Q: What surface of the target does the binder cover?

A: A nanobody covers a largely helical face of an HTH cro/C1-type domain-containing protein, where hydrophobic side chains lie among charged ones. The structures and binding changes described here are all computed, not measured.

Q: The target sequence is: MTLSIDARALVIESIQDGLAQGTLEIGEAVRRLRVEVTGLHQSQFAKMCKISVRTLVHIEHGEGNQTLKSLNSVFRPFGLKMGVVRIRRDFS

The nanobody starts as: QLQLVESGGGLVQAGGSMRLSCAASGTSSPDFIGWHRQAPGKQRELVAKIVAEFPQYDDSVKGRFTISRDNTKNTVYLQMNSLKVEDTAVYYCAAFYLDNLAKAYWGQGTQVTVSS

In silico complex, binder last:
């Protein structure tokens, strides 16, 4: 069962926070967007993002040399793109 | 603003069929569009949706309900077959955009009543 609409928004925020803090790997972030937000299989998600299934599989598994272009293709449907964040100091 | 209008509900005997329509009007087509239902005393639950071009179904209706889209009319349909008394609910069309998941668009609902 896919998540409720409110839960999906919370998943997106959690993914953004994890990527910004460096606690979430980009491949897992993409897998969570696919599974938890869209509920699509890899072949369907790749078609939606206009990339090959092989490219998507490599992205999700953190394999190979993925380009900024291919990563942005995955994030674009969600209104997201790769960017830089300030490194946070952690005094705890 | 995206507006959704449901139609097609009513009274039907168990085992019967019914087709719901959700007409969408607005500036752009939503990324997700589908049907939720709320039975008396229960929470609203997802029934079926189209994500991009791919239908997805709740297990309770899989094989009995079919969701489809007519892009020329900007309309989504829910064909409901083999209806059961437990399918009785108000059915709501809902939509949203992947780039703004915090905002959902809802229709006013259409009553489906399945009698034994």
């Amino acid at each position: 069962m896919t998540l409720s609409i409110d839960a999906r928004a919370l998943v997106i925020e959690s993914i953004q926070d994890g990527l910004a803090q460096g606690t979430l790997e980009i491949g897992e972030a993409v897998r969570r967007l696919r599974v938890e937000v869209t509920g699509l299989h890899q072949s369907q998600f790749a078609k939606m993002c206009k990339i090959s299934v092989r490219t998507l599989v490599h992205i999700e598994h953190g394999e190979g040399n993925q380009t900024l272009k291919s990563l942005n293709s995955v994030f674009r449907p969600f209104g997201l793109k790769m960017g830089v964040v300030r490194i946070r100091r952690d005094f705890s | 603003q995206l507006q959704l209008v449901e139609s097609g509900g009513g009274l039907v005997q168990a085992g019967g069929s019914m087709r719901l329509s959700c007409a969408a009007s607005g500036t752009s087509s939503p990324d997700f569009i589908g049907w939720h239902r709320q039975a008396p005393g229960k929470q609203r639950e997802l029934v079926a949706k189209i994500v991009a071009e791919f239908p997805q179904y709740d297990d309770s209706v899989k094989g009995r309900f079919t969701i489809s889209r007519d892009n020329t009319k900007n309309t989504v349909y829910l064909q409901m077959n083999s209806l059961k008394v437990e399918d009785t609910a108000v059915y709501y069309c809902a939509a949203f955009y992947l780039d703004n998941l915090a905002k959902a668009y809802w229709g006013q609902g259409t009553q489906v009543t399945v009698s034994s």

Numbering runs sequentially along each chain. What does F32Y/D99L do?

A: In CDR1, Phe32 grazes target Arg8, Val37 and Thr38; in CDR3, Asp99 rests against target Phe78. The variant is predicted to be neutral, so the parent sequence, the best so far, stays. Tyr32 meets target Ile5 and Arg8, while Leu99 only brushes the Phe78 region. Gain and loss may cancel.

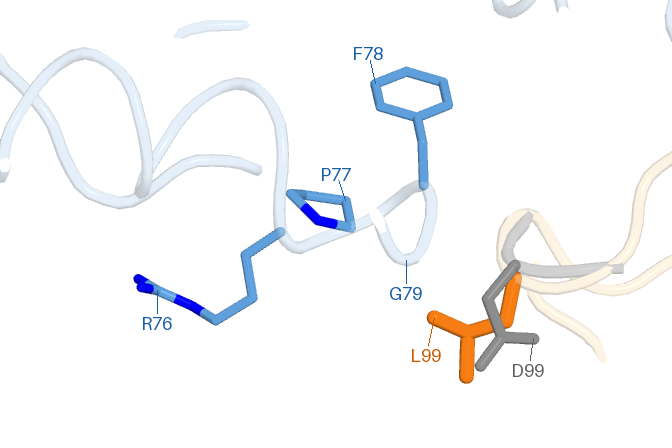
D99L near target Arg76, Pro77, Phe78 and Gly79, with the old side chain gray, the new one orange and target residues blue. In every panel, a dashed line is a polar contact in that particular model; the discussion ignores those that don't recur across predictions.

Q: What about L98V/L101F, both in CDR3?

A: Leu98 lies against target Thr38, Met48, Pro77 and Phe78, and Leu101 against target Arg8, Ala9 and Ile12. This variant comes out far behind in the prediction and cannot be placed reliably. Valine may underfill one site, or phenylalanine crowd the other.

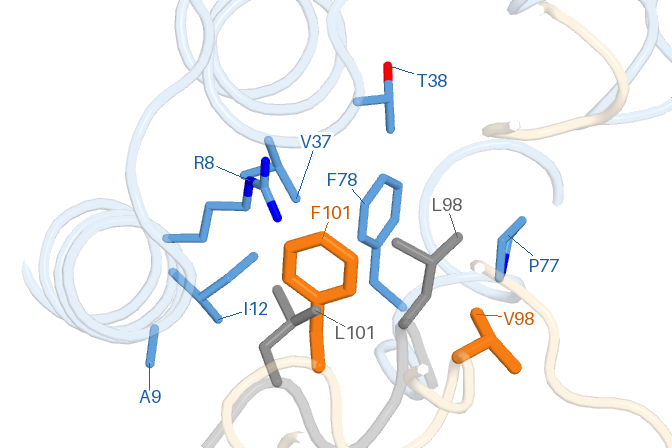
L98V/L101F overlaid on the parent's pose, near target Arg8, Ile12, Thr38 and Phe78.

Q: And F96M/D99V?

A: Phe96, in CDR3, contacts target Ile5 and Arg8, and Asp99 target Phe78. The pair is predicted to be harmless, but is not kept. Met96 meets target Asp6 instead, and Val99 skims the Phe78 region, suggesting that neither original side chain is essential.

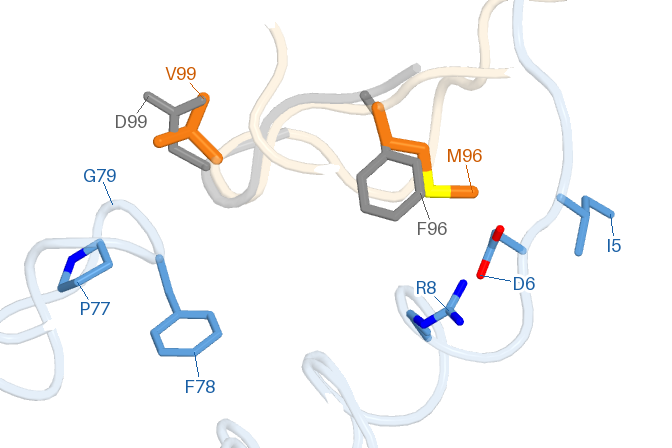
F96M/D99V near target Ile5, Asp6, Arg8 and Phe78.

Q: How does F96G/A104T fare?

A: Phe96 touches target Ile5 and Arg8, and Ala104, also in CDR3, shares Ile5. The variant comes out ahead in the prediction and becomes the parent sequence. Gly96 scarcely reaches the target, but Thr104 hydrogen-bonds to its Asp6 and Arg8. The nanobody shifts, bringing its Phe32 and His36 onto Ile5 and its Lys49 and Leu101 away from Arg8. Removing the ring may allow a better seating, though neither replacement is isolated.

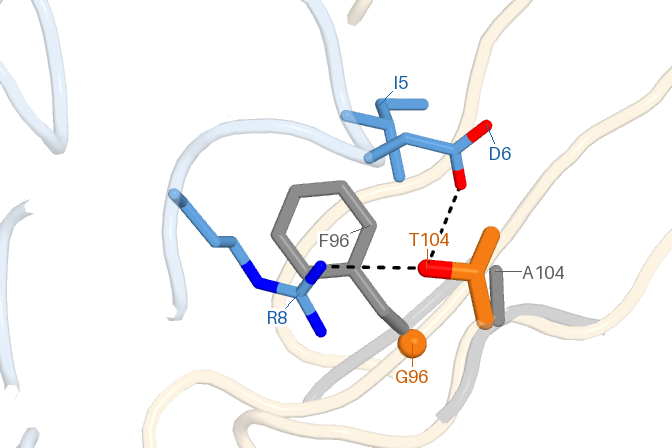
F96G/A104T beside target Ile5, Asp6 and Arg8.

Q: What happens with L101E?

A: Leu101 now has no consistent target contact. The replacement is predicted to be very harmful, and no reliable complex emerges. Lost contacts do not explain this; perhaps a carboxylate is costly near the target's hydrophobic Ile12.

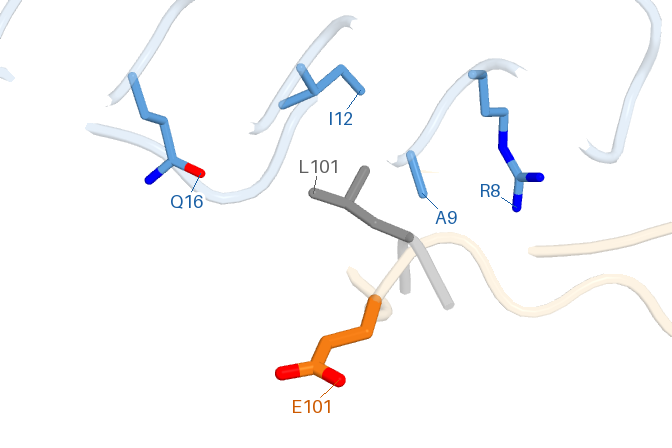
L101E overlaid on the parent's pose, near target Arg8, Ala9, Ile12 and Gln16.

Q: And K49V, in CDR2?

A: Lys49 hydrogen-bonds to the backbone of target Leu3 and leans on Ile5. The replacement is predicted to be beneficial and is kept. Val49 holds on to Ile5, binder His36 reaches target Ser4, and binder Leu101 regains target Arg8, although that arginine loses hydrogen bonds to binder Tyr97 and Thr104. A compact nonpolar side chain probably suits Ile5 better than a charged one.

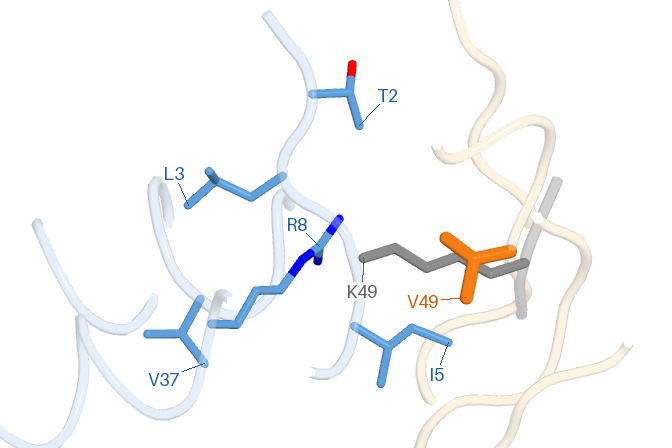
K49V near target Thr2, Leu3, Ile5 and Arg8.

Q: What does V49K/T104A do?

A: Val49 contacts target Ile5, and Thr104 target Asp6. Restoring both starting residues is predicted to be deleterious. Lys49 touches target Thr2 and recovers its Leu3 bond, but Ala104 makes little contact and binder His36 leaves target Ser4. Undoing K49V may be explanation enough.

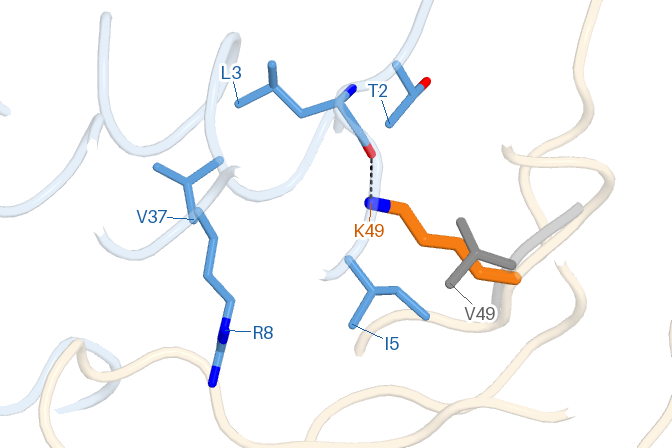
V49K near target Thr2, Leu3, Ile5 and Arg8.

Q: How about F32M/L101I?

A: Phe32 sits against target Ile5 and Arg8, and Leu101 against target Arg8, Ala9 and Ile12. Predicted to be helpful, the pair enters the parent sequence. Met32 retains Ile5, Ile101 spans target Ala9, Ile12 and Glu13, and binder Gln56 gains a hydrogen bond to Arg8. These nonpolar shapes may fit the helix better, but their contributions cannot be separated.

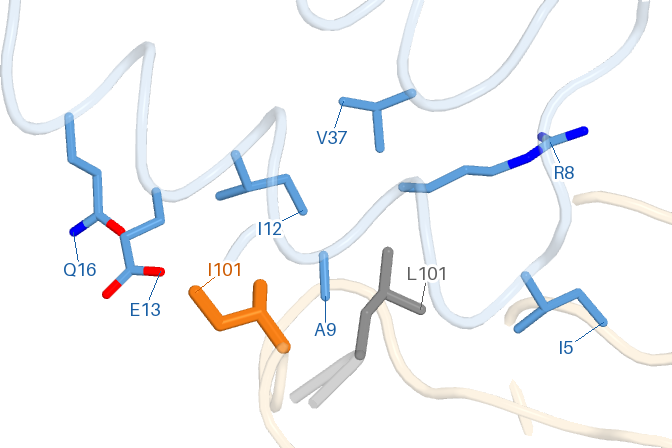
L101I beside target Arg8, Ala9, Ile12 and Glu13.

Q: And M32E/V51T?

A: Met32 touches target Ile5, while Val51, in CDR2, nestles against target Thr38 and Leu40. In the prediction this variant comes out far behind, with no dependable placement. Both replacements put polar groups against hydrophobic surface, so either could be responsible.

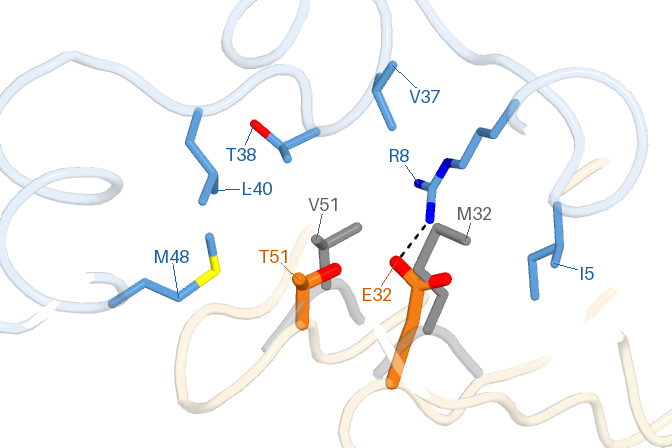
M32E/V51T near target Ile5, Thr38 and Leu40.

Q: What of M32W/Q56S?

A: Met32 rests on target Ile5. Gln56, in CDR2, hydrogen-bonds to target Arg8 and the backbone of Thr38 and Gly39. The pair is predicted to be strongly deleterious, and the binding geometry is left uncertain. Tryptophan may be too bulky, and serine too short for those bonds.

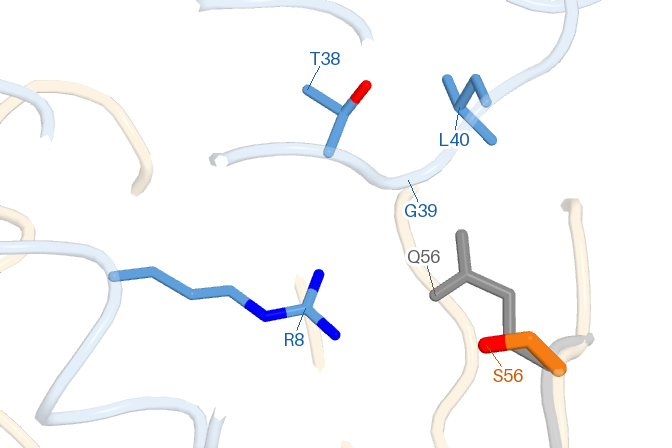
Q56S overlaid on the parent's pose, near target Arg8, Thr38, Gly39 and Leu40.

Q: What does T104F do?

A: Thr104 lies against target Asp6. The replacement is predicted to be neutral and is not adopted. Phe104 covers target Ile5, Asp6 and Ala9, so there appears to be room here, but little reward for filling it.

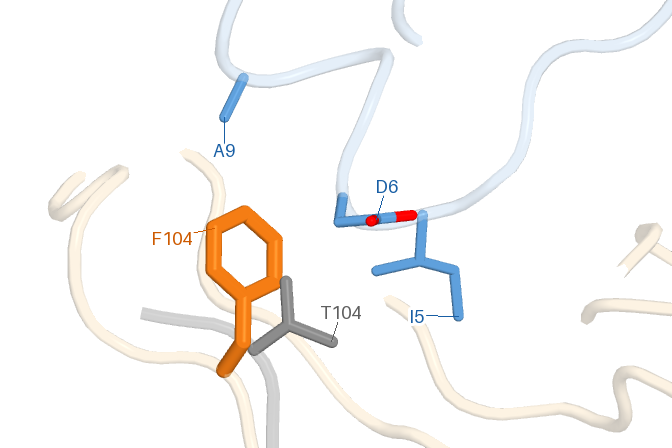
T104F beside target Ile5, Asp6 and Ala9.

Q: And E53D/L98Y?

A: Glu53, in CDR2, forms a salt bridge with target Lys47, and Leu98 contacts target Thr38, Met48 and Phe78. The variant comes out behind in the prediction. Asp53 loses the bridge, probably because it is shorter. Tyr98 adds target Ile12, Val37 and Pro77 but gives up Met48, while binder Gln56 loses its bond to target Gly39 and binder Asp99 leaves Phe78. The larger ring may unsettle its neighbours.

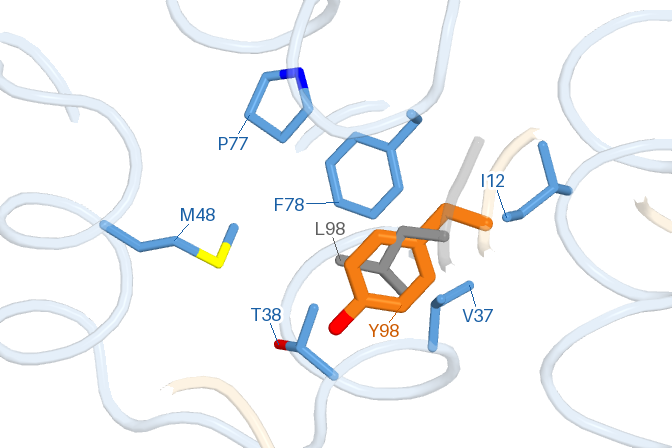
L98Y among target Ile12, Val37, Thr38, Met48, Pro77 and Phe78.

Q: How does D99R fare?

A: Asp99 rests against target Phe78. Arginine is predicted to be beneficial and is carried forward. Arg99 lies on target Gly79, and binder Gln56 loses its bond to target Arg8. The leucine and valine variants were neutral, albeit with other replacements, so length or positive charge may matter more than removing the acid. No new salt bridge appears, and the contacts leave the gain unexplained.

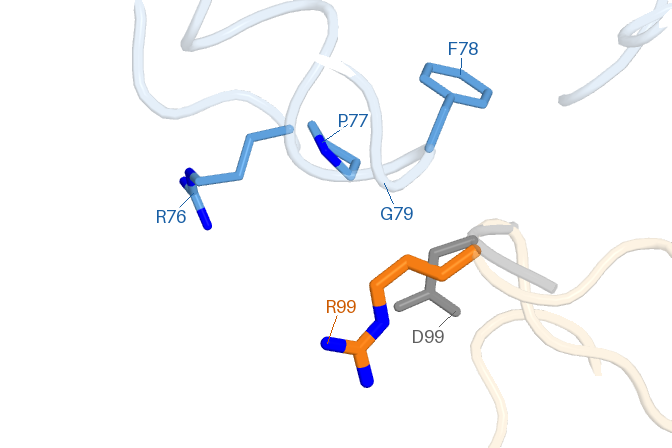
D99R near target Arg76, Pro77, Phe78 and Gly79.

Q: What about T104R?

A: Thr104 now touches target Asp6 and hydrogen-bonds to Arg8. The variant comes out level in the prediction, so threonine stays. Arg104 contacts target Ile5 and Ala9 and forms a salt bridge with Asp6, but binder Val49 loses Ile5 and binder Trp106 trades Asp6 for Ile5. These rearrangements may offset the bridge.

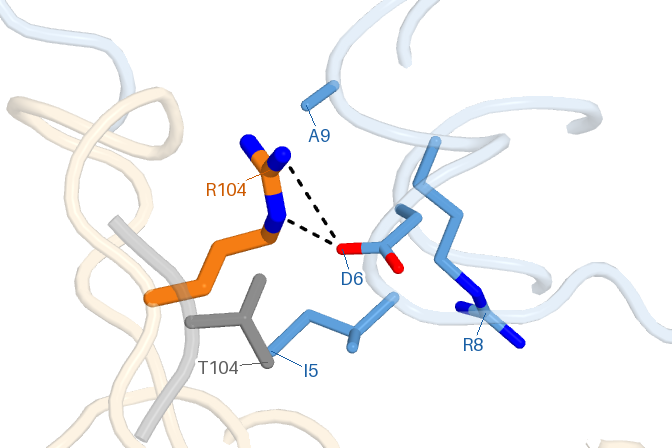
T104R beside target Ile5, Asp6, Arg8 and Ala9.

Q: And Q56S alone?

A: Gln56 hydrogen-bonds to the backbone of target Thr38 and lies against Gly39. The replacement is predicted to be harmful. Ser56 makes no lasting contact, and binder Met32 slips off target Ile5. Glutamine's reach seems to matter.

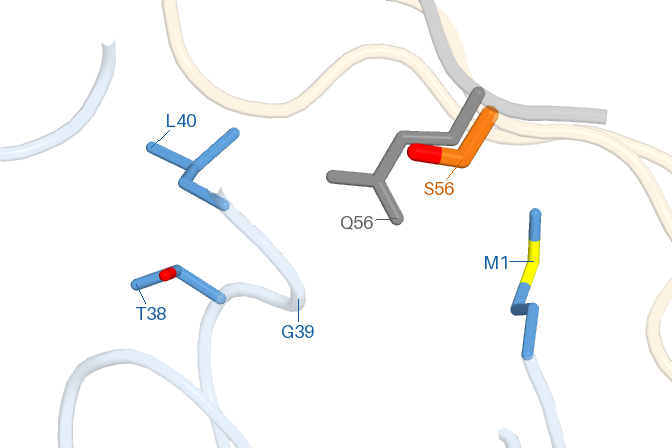
Q56S near target Met1, Thr38, Gly39 and Leu40.

Q: What happens with V51L?

A: Val51 contacts target Thr38 and Leu40. Leucine is predicted to be highly deleterious. It touches the same residues, and binder Gln56 even regains its bond to target Arg8, so the contacts do not account for the loss. The site may be too tight for a longer side chain.

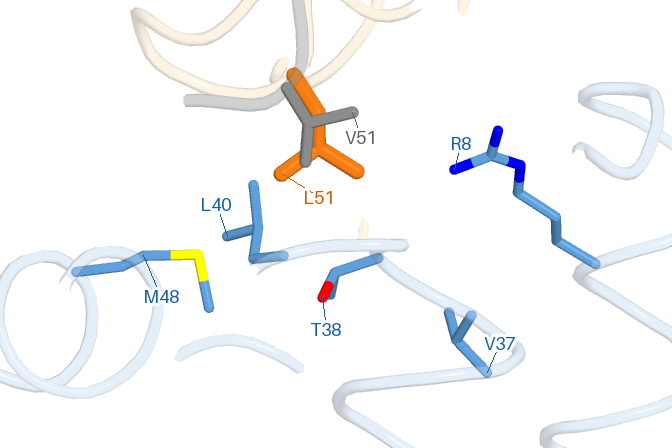
V51L near target Val37, Thr38, Leu40 and Met48.

Q: And F54M/I101V?

A: Phe54, in CDR2, covers target Leu40, Gln44 and Lys47, and Ile101 target Ala9, Ile12 and Glu13. This pair comes out behind in the prediction. Met54 loses Lys47 and Val101 loses Glu13; binder Val51 also leaves Leu40, and binder Glu53's salt bridge breaks. Either smaller side chain may loosen the fit.

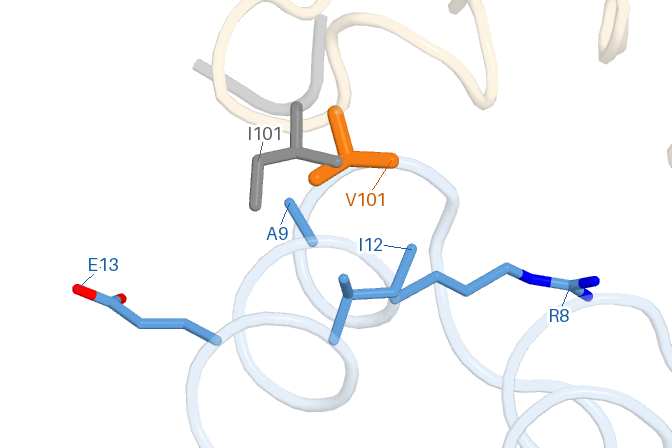
I101V beside target Arg8, Ala9, Ile12 and Glu13.

Q: Which design is best overall?

A: The one carrying F32M/K49V/F96G/D99R/L101I/A104T. It comes out far ahead of the start in the prediction, with a confidently modelled interface.

Its sequence is: QLQLVESGGGLVQAGGSMRLSCAASGTSSPDMIGWHRQAPGKQRELVAVIVAEFPQYDDSVKGRFTISRDNTKNTVYLQMNSLKVEDTAVYYCAAGYLRNIAKTYWGQGTQVTVSS

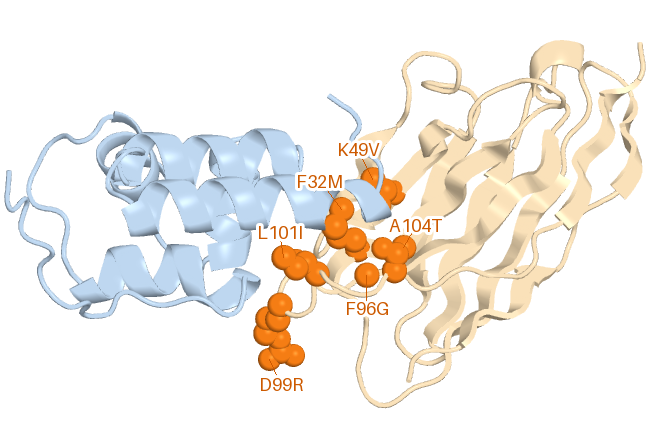
The whole final complex, with the target pale blue, the binder pale orange and side chains that differ from the start as orange spheres.

Q: What does this target want from a binder?

A: The predictions favor nonpolar cover for its first helix: binder Met32 and Val49, alongside His36, on target Ile5, and binder Ile101 over target Ala9 and Ile12. They favor Gly96 paired with Thr104, although position 104 also tolerates large residues. Nearby charges find partners, with target Asp6 bridging to framework Arg44 and target Arg8 bonding to Thr104 and the CDR3 backbone.

In CDR2, they favor a compact Val51 against target Thr38 and Leu40, an aromatic Phe54, and side chains long enough for polar contacts: Glu53 to target Lys47, and Gln56 to the target's Thr38 backbone. In CDR3, they favor Leu98 on target Met48 and Phe78, with Arg99 beside it.

They disfavor lysine at binder position 49, leucine at 51, serine at 56 and glutamate at 101. Charge or extra bulk at 32 and resizing Leu98 also look unfavorable, though that evidence comes only from paired replacements.